# Reading a nanobody interface with a mycobacterial DUF6966 protein

The target is a DUF6966 domain-containing protein from Mycobacterium sp. 852002-51163_SCH5372311, possibly just one domain of it.

Target sequence: MINAMQTDGTGRDRDVEVPPDLLSALNALIERLPAIDVGTGWTDGERWAARLTASRRRIARGDPYGVNDLLAAFGGMGSFSDLYLDDDLDGLRSRVAAIAYETARRLGIQA

Starting nanobody: EVQLVESGGGLVQPGGSLRLSCAASGFDLIFYSMSWVRQAPGKGLEWVSYISAIRGGTNYADSVKGRFTISRDNSKNTLYLQMNSLRAEDTASYYCARVYLNRPGGSVWGQGTLVTVSS

Folding the sequences together gives this model.
């Protein structure tokens, strides 16, 4: 059993399921972000890696709003979605967003 | 292959309305911020409207605020611009675009659709 506490004997009765591939994709994305130079005066690779790491920590701890916190990084002007990334990294970003969005909808959290 | 194809332009009288469509293929619209940008004959590009990825927060240029509405239909992978109370100065080619703040030249553009508002 991975440390995904589906049942733990503490009396917590909740249906929090985060797909393992969300954490895998998010880890891969975070690993690559510090190396990018986004050219905007935003120290952007490292700052975005840190921001997404904060969301990852909440998700890994079973916080039911961790996925919503991750999706918040994609909203609004100046968000992570407005950042140009090369094709491979853009694909990884889209995969993270797609899994997170579907997970939030399954959990009943407004995306 | 990423593509954007605009449609719905045409000739309209001042005060009239049009709805522009932008069909996206090769990517899911919901995961990207999208914009409408216009170019009046002989002029430069003017940003018109923006809708954010996921949550769909919108912004508008002051010149169109209250008259134009950006929206999307994720099931059809299509972006829209509803244009009401049209004016002669709205005459332009209208483009939908996936625009990036840190590298505008890396953006994906459609071919444009012409809107003519005859006075």
């Amino acid at each position: 059993m991975i440390n995904a506490m589906q049942t733990d004997g503490t009396g917590r009765d909740r249906d929090v399921e985060v797909p393992p591939d969300l954490l895998s994709a998010l880890n891969a994305l975070i690993e690559r972000l510090p190396a990018i130079d986004v050219g905007t005066g935003w120290t952007d690779g490292e700052r975005w890696a840190a921001r997404l790491t904060a969301s990852r920590r909440r998700i890994a701890r079973g916080d039911p709003y961790g996925v919503n916190d991750l999706l918040a990084a994609f909203g609004g002007m100046g968000s992570f979605s407005d950042l140009y990334l090369d094709d491979d990294l853009d694909g990884l970003r889209s995969r993270v967003a797609a899994i997170a969005y579907e997970t939030a909808r399954r959990l009943g959290i407004q995306a | 292959e990423v593509q954007l194809v605009e449609s719905g332009g045409g000739l309209v009288q001042p005060g009239g309305s049009l709805r522009l469509s932008c069909a996206a293929s090769g990517f899911d619209l919901i995961f990207y911020s999208m914009s409408w940008v216009r170019q009046a004959p002989g002029k430069g590009l003017e940003w018109v409207s923006y809708i954010s990825a996921i949550r769909g927060g919108t912004n508008y240029a002051d010149s169109v605020k209250g008259r134009f509405t950006i929206s999307r239909d994720n099931s059809k992978n299509t972006l829209y611009l509803q244009m009401n109370s049209l004016r002669a100065e709205d005459t332009a080619s209208y483009y939908c675009a996936r625009v990036y703040l840190n590298r505008p030249g890396g953006s994906v553009w459609g071919q444009g659709t012409l809107v003519t508002v005859s006075s």

The site combines helical target residues, including L71, D82, D90, A97, A98 and Y101, with loops carrying G75 to G78 and L83 to L85. All structures and effects here are computed, and none has been confirmed by experiment.

Numbering runs sequentially along each chain, without an antibody scheme. Edits are always in the nanobody, and target residues are marked as such. Each variant is built on and compared with the parent, the best design so far.

## The CDR loops and the target's helices

In CDR1, F31 lies against target A97, A98 and Y101, while R98 in CDR3 grazes target D90. What is the predicted effect of F31->A/R98->I on binding?

Prediction: Negative. The variant has no reliable modelled placement. Alanine probably leaves the helix face uncovered, though losing the positive charge near target D90 may also matter.

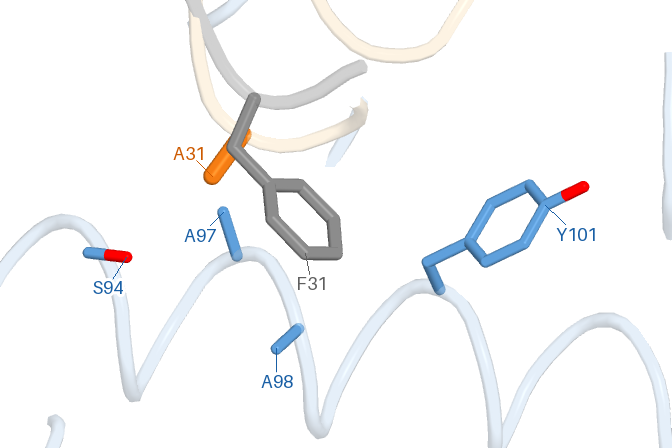
F31->A beside target A97, A98 and Y101, with the old side chain gray, the new one orange and target residues blue. Each close-up shows one of several predicted models, with close polar atoms joined by dashes; the text goes by what most predictions agree on, which may be fewer bonds.

I30 in CDR1 touches target Y101, and G57 in CDR2 has no lasting contact. True or false: I30->L/G57->Q is expected to favor binding over the parent.

Prediction: True. L30 keeps the contact with target Y101, and Q57 reaches target G76. The added surface may help, as may leucine's different shape. This variant becomes the parent.

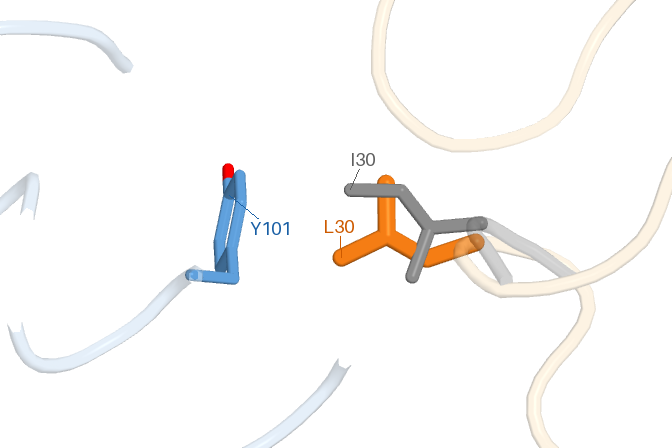
I30->L beside target Y101.

L29 in CDR1 makes no regular contact. N102 in CDR3 rests on target Y84 and hydrogen-bonds to its backbone. Is L29->I/N102->D a predicted upgrade?

Prediction: No, it is a downgrade. I29 stays off the target, while D102 loses its hold on target Y84 and sits near the like-charged target D44. Repulsion may be costly without that hold, or I29 may shift CDR1.

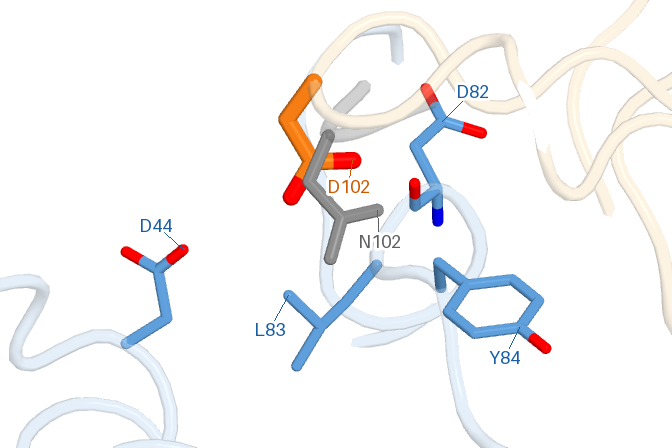
N102->D with target D44, D82, L83 and Y84.

S33 in CDR1 hydrogen-bonds to target D82, and R103 in CDR3 leans on target Y84. Does modelled binding get worse or better with S33->Y/R103->I?

Prediction: Much worse, most likely. No dependable complex emerges. Tyrosine may be too bulky for the serine's place, and isoleucine lacks arginine's reach.

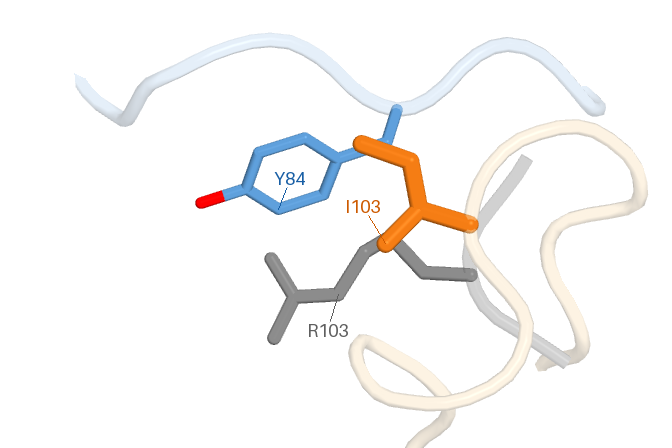
R103->I beside target Y84.

F31 covers target A97, A98 and Y101, and I54 in CDR2 nestles against target L71, F74 and Y101. How does F31->Q/I54->T affect predicted binding?

Prediction: Strongly negative. The model cannot place the nanobody with confidence. Both edits bring polar groups to a largely hydrophobic patch, plausibly weakening its packing.

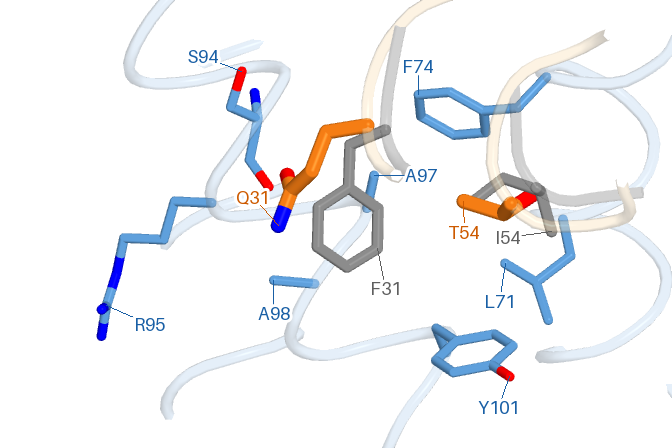
I54->T/F31->Q with target L71, F74, A97, A98 and Y101.

## CDR2 and the glycine-rich loop

Y50 in CDR2 contacts target G76, M77 and D82, hydrogen-bonding to the first's backbone and to the last. I54 meets target L71, F74 and Y101, R55 touches target A72, and N102 holds target Y84. True or false: Y50->K/I54->L/R55->T/N102->V should favor binding in the model.

Prediction: False; it strongly disfavors binding. The pose is uncertain. Hydrogen-bonding groups change in two loops at once, and no single edit can be blamed.

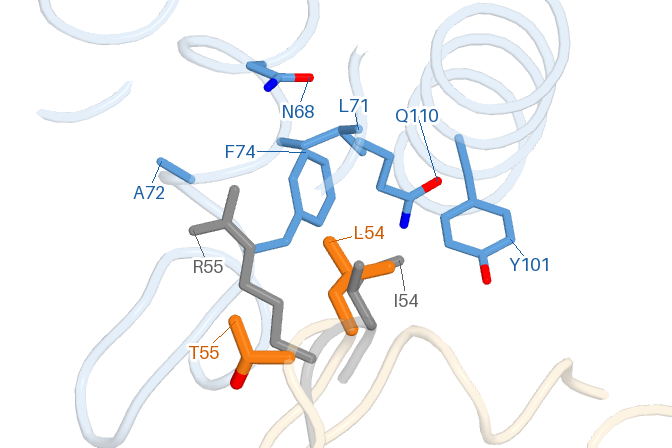
I54->L/R55->T with target N68, L71, A72, F74 and Y101.

Y32 in CDR1 hydrogen-bonds to target D90 and touches target S94. Y50 spans target G76, M77 and D82, R55 meets target A72, and R98 brushes target D90. Is Y32->W/Y50->R/R55->K/R98->Y a computed upgrade?

Prediction: No, it is a large downgrade. No convincing arrangement is found. Removing both the Y32 hydroxyl and the R98 charge may leave target D90 poorly partnered.

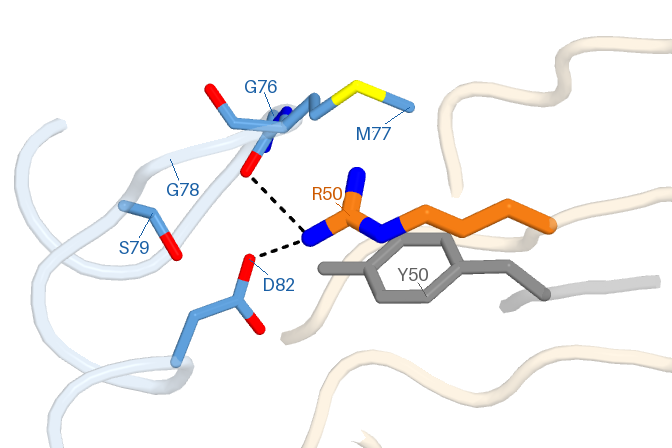
Y50->R with target G76, M77, G78 and D82.

Y50 makes hydrogen bonds to target G76 and D82, whereas L101 in CDR3 only skims target D82. Is binding expected to get worse or better with Y50->K/L101->Y?

Prediction: Most likely neither. K50 forms a salt bridge with target D82 and touches target M77, but gives up target G76. The nanobody's new Y101 contacts target D44, G78, D82 and L83, hydrogen-bonds to target W48, and pairs backbones with target D82. Framework W47 loses target M77. Gains and losses appear to cancel, so the parent stays.

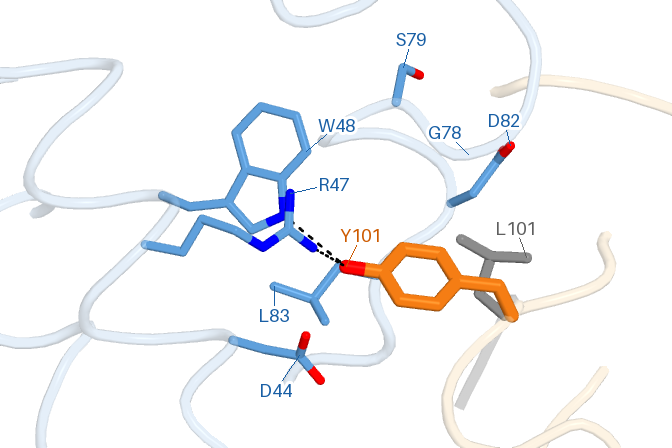
L101->Y with target D44, W48, G78, D82 and L83.

## Around target Y84 and the flanking patches

L30 touches target Y101, and F31 covers that residue along with target A97 and A98. In CDR3, Y100 rests on target L83 and Y84, and L101 grazes target D82. What does L30->I/F31->L/Y100->F/L101->M do to predicted binding?

Prediction: The effect is strongly negative. I30 and F100 keep their predecessors' partners, and M101 reaches target W42, M77 and D82. However, L31 falls short of target Y101, and W47 loses target M77. Those losses may outweigh the additions.

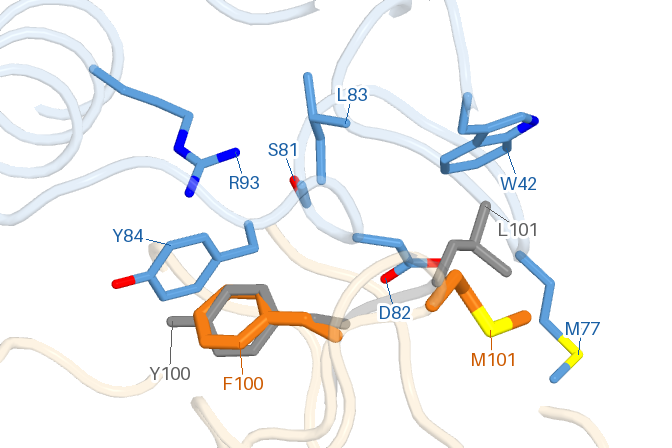
Y100->F/L101->M with target W42, M77, D82, L83 and Y84.

In CDR3, V99, G106 and S107 have no persistent contacts, while N102 holds target Y84 and its backbone. True or false: V99->I/N102->D/G106->S/S107->G is predicted to favor binding.

Prediction: True. D102 is again near target D44, but now keeps the backbone hydrogen bond to target Y84 and lies against target L83 and Y84. S106 also meets target Y84, and Y100 gains a hydrogen bond to target D90. I99 and G107 stay off the target. A reshaped loop may accommodate the aspartate, and all four edits pass into the new parent.

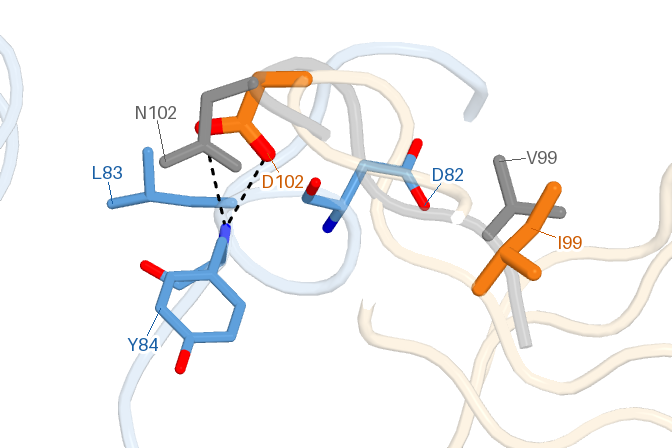
N102->D/V99->I with target D82, L83 and Y84.

In this parent, R55 hydrogen-bonds to target N68 and touches target A72, while G105 in CDR3 makes no stable contact. Is R55->N/G105->S an upgrade for modelled binding?

Prediction: Yes, it is an upgrade. N55 trades both contacts for one with target G75, and S105 stays off the target. A shorter side chain may suit the glycine-rich loop, or serine may steady CDR3; the contacts alone do not explain the gain. Both edits are carried forward.

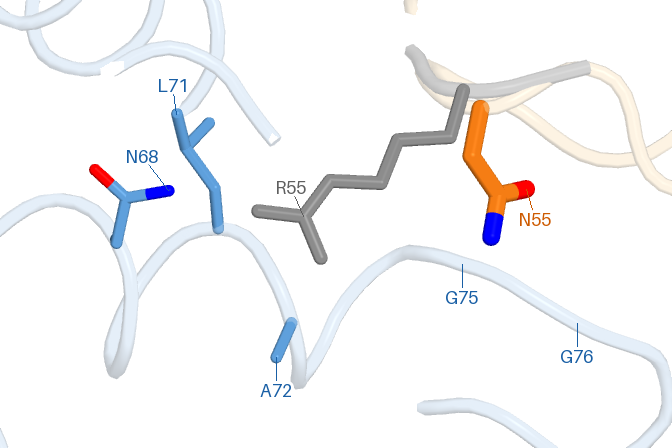
R55->N with target N68, A72, G75 and G76.

F31 covers target A97, A98 and Y101. Y100 contacts target D82, L83 and Y84 and hydrogen-bonds to target D90. L101 pairs backbones with target D82, and S106 touches target Y84. Does computed binding get worse or better with F31->V/Y100->F/L101->M/S106->R?

Prediction: Much worse, most likely. V31 picks up target S94 but loses target Y101. F100 keeps its packing, yet has no hydroxyl for target D90. M101 reaches target M77 but drops the backbone bond, and R106 stays on target Y84. The missing aromatic contact and hydrogen bonds are plausible causes.

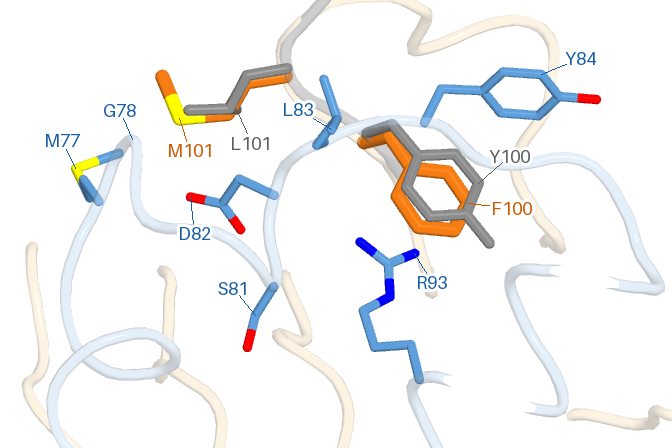
Y100->F/L101->M with target M77, D82, L83 and Y84.

## The aromatic contacts and their neighbors

L30 and F31 share target Y101. S52 in CDR2 fits against target G75 and G76, hydrogen-bonding to the latter's backbone, and Y100 links target D82, L83, Y84 and D90. What is the expected effect of L30->I/F31->M/S52->M/Y100->L on binding?

Prediction: Strongly negative. The docking is unreliable. Two aromatic rings disappear, and methionine may crowd the spot where serine approaches the target's backbone.

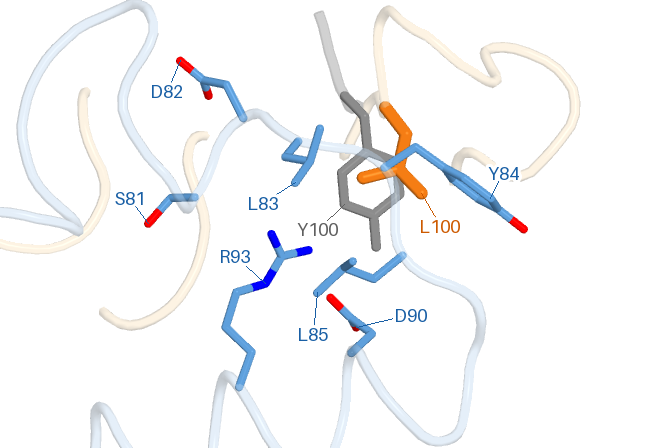
Y100->L overlaid on the parent's pose, with target D82, L83, Y84 and D90.

F31 sits on target A97, A98 and Y101, while D102, R103 and S106 gather around target Y84, with D102 also near target D44. True or false: F31->W/D102->K/R103->W/S106->A would favor binding in the model.

Prediction: False; it strongly disfavors binding. No trustworthy pose results. Removing the like-charge pairing is not enough in this combination, perhaps because the tryptophans are too large.

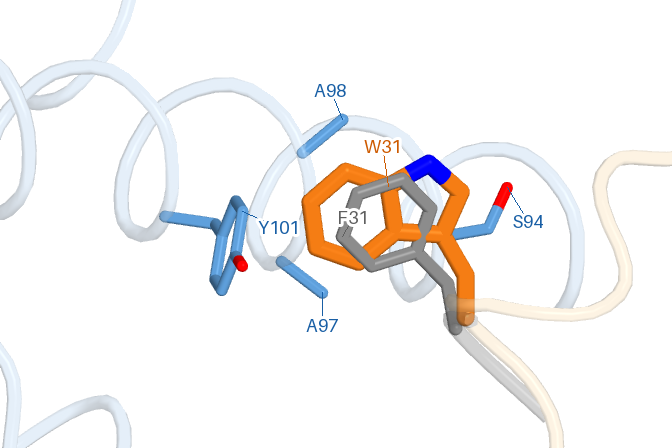
F31->W overlaid on the parent's pose, with target A97, A98 and Y101.

L30 and F31 meet target Y101, Y50 bridges target G76, M77 and D82, and D102 bonds to the backbone of target Y84. Is L30->H/F31->P/Y50->N/D102->L a predicted upgrade?

Prediction: No, it is a large downgrade. The model settles on no clear complex. All three CDRs change, and proline may distort CDR1 as well as removing its phenyl ring.

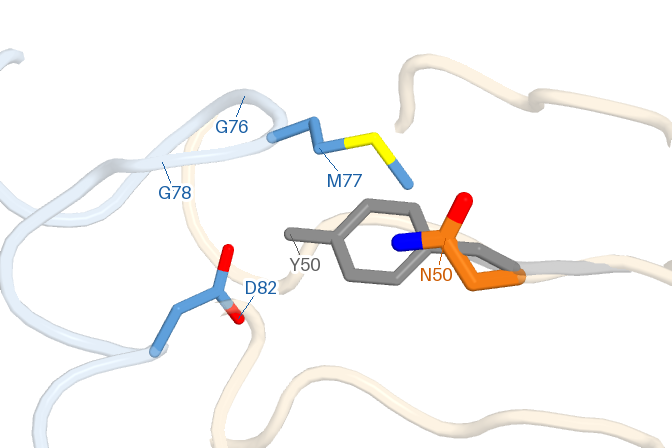
Y50->N overlaid on the parent's pose, with target G76, M77, G78 and D82.

Y50 hydrogen-bonds to target G76 and D82, and in this parent R98 forms a salt bridge with target D90. Is binding predicted to get worse or better with Y50->N/R98->D?

Prediction: Much worse, most likely. The nanobody's position is poorly defined. Asparagine is probably too short to reach tyrosine's partners, and D98 would face target D90 with the same charge.

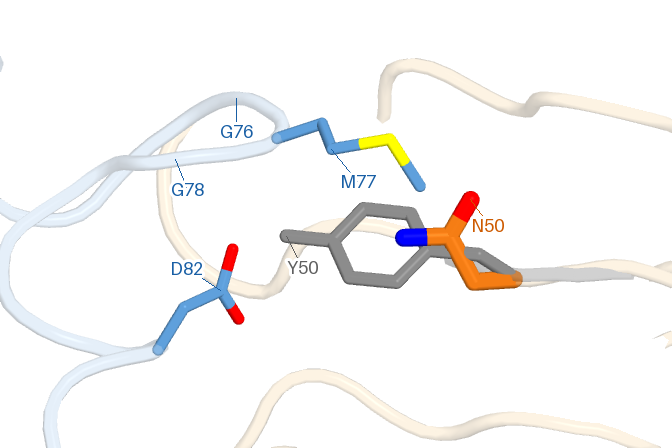
Y50->N overlaid on the parent's pose, near target G76, M77 and D82.

D102 lies near target D44, contacts target L83 and Y84, and bonds to the latter's backbone. S106 also touches target Y84. How does D102->Y/S106->D affect computed binding?

Prediction: The effect is strongly negative. No credible binding arrangement appears. Tyrosine may not fit where a short polar group meets the backbone, and a charge at 106 may disturb the packing.

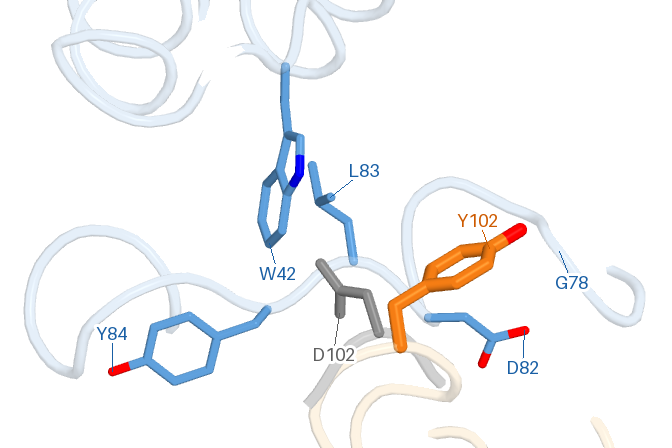
D102->Y overlaid on the parent's pose, with target W42, D82, L83 and Y84.

## What the target wants from a binder

The best design carries I30->L/R55->N/G57->Q/V99->I/N102->D/G105->S/G106->S/S107->G. It is predicted to bind far better than the start, with a confidently modelled interface.

Final nanobody: EVQLVESGGGLVQPGGSLRLSCAASGFDLLFYSMSWVRQAPGKGLEWVSYISAINGQTNYADSVKGRFTISRDNSKNTLYLQMNSLRAEDTASYYCARIYLDRPSSGVWGQGTLVTVSS

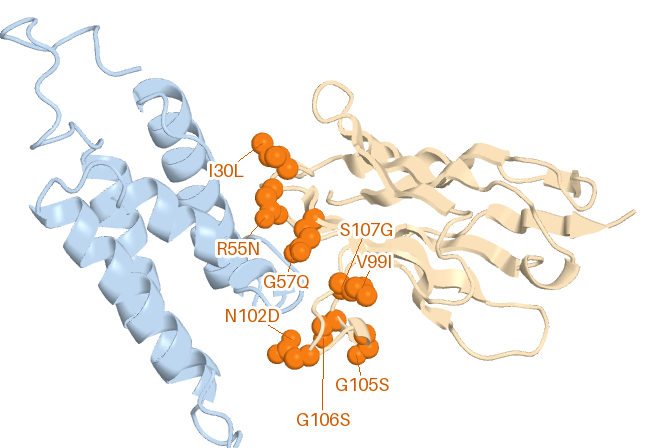
The whole final complex, with the target pale blue, the nanobody pale orange and side chains that differ from the start as orange spheres.

Because edits always come in groups, preferences at single positions are inferences. On the hydrophobic patch around target L71, A97, A98 and Y101, the predictions favor nonpolar side chains: L30, F31 and I54. Every variant that replaces F31 fares worse.

Along the target's glycine-rich loop, they favor Y50 and a small S52 for backbone hydrogen bonds, with neutral N55 and Q57 alongside and W47 and N59 against target M77. Lysine at 50 breaks even only in the variant with tyrosine at 101.

The target's acidic residues call for hydrogen-bond donors or positive charge. S33, Y50 and the backbone of L101 serve target D82, while Y32, R98 and Y100 serve target D90. Around target Y84, the predictions favor Y100, R103, S106 and a short polar residue at 102, where aspartate appears to suit only a loop that preserves its backbone hydrogen bond.

The predictions argue against removing the aromatic rings at 31 and 100, adding bulk at 33 or 52, placing polar groups on the hydrophobic patch, or facing target D90 with an acid. The favored route keeps those central contacts and adjusts the loop residues around them.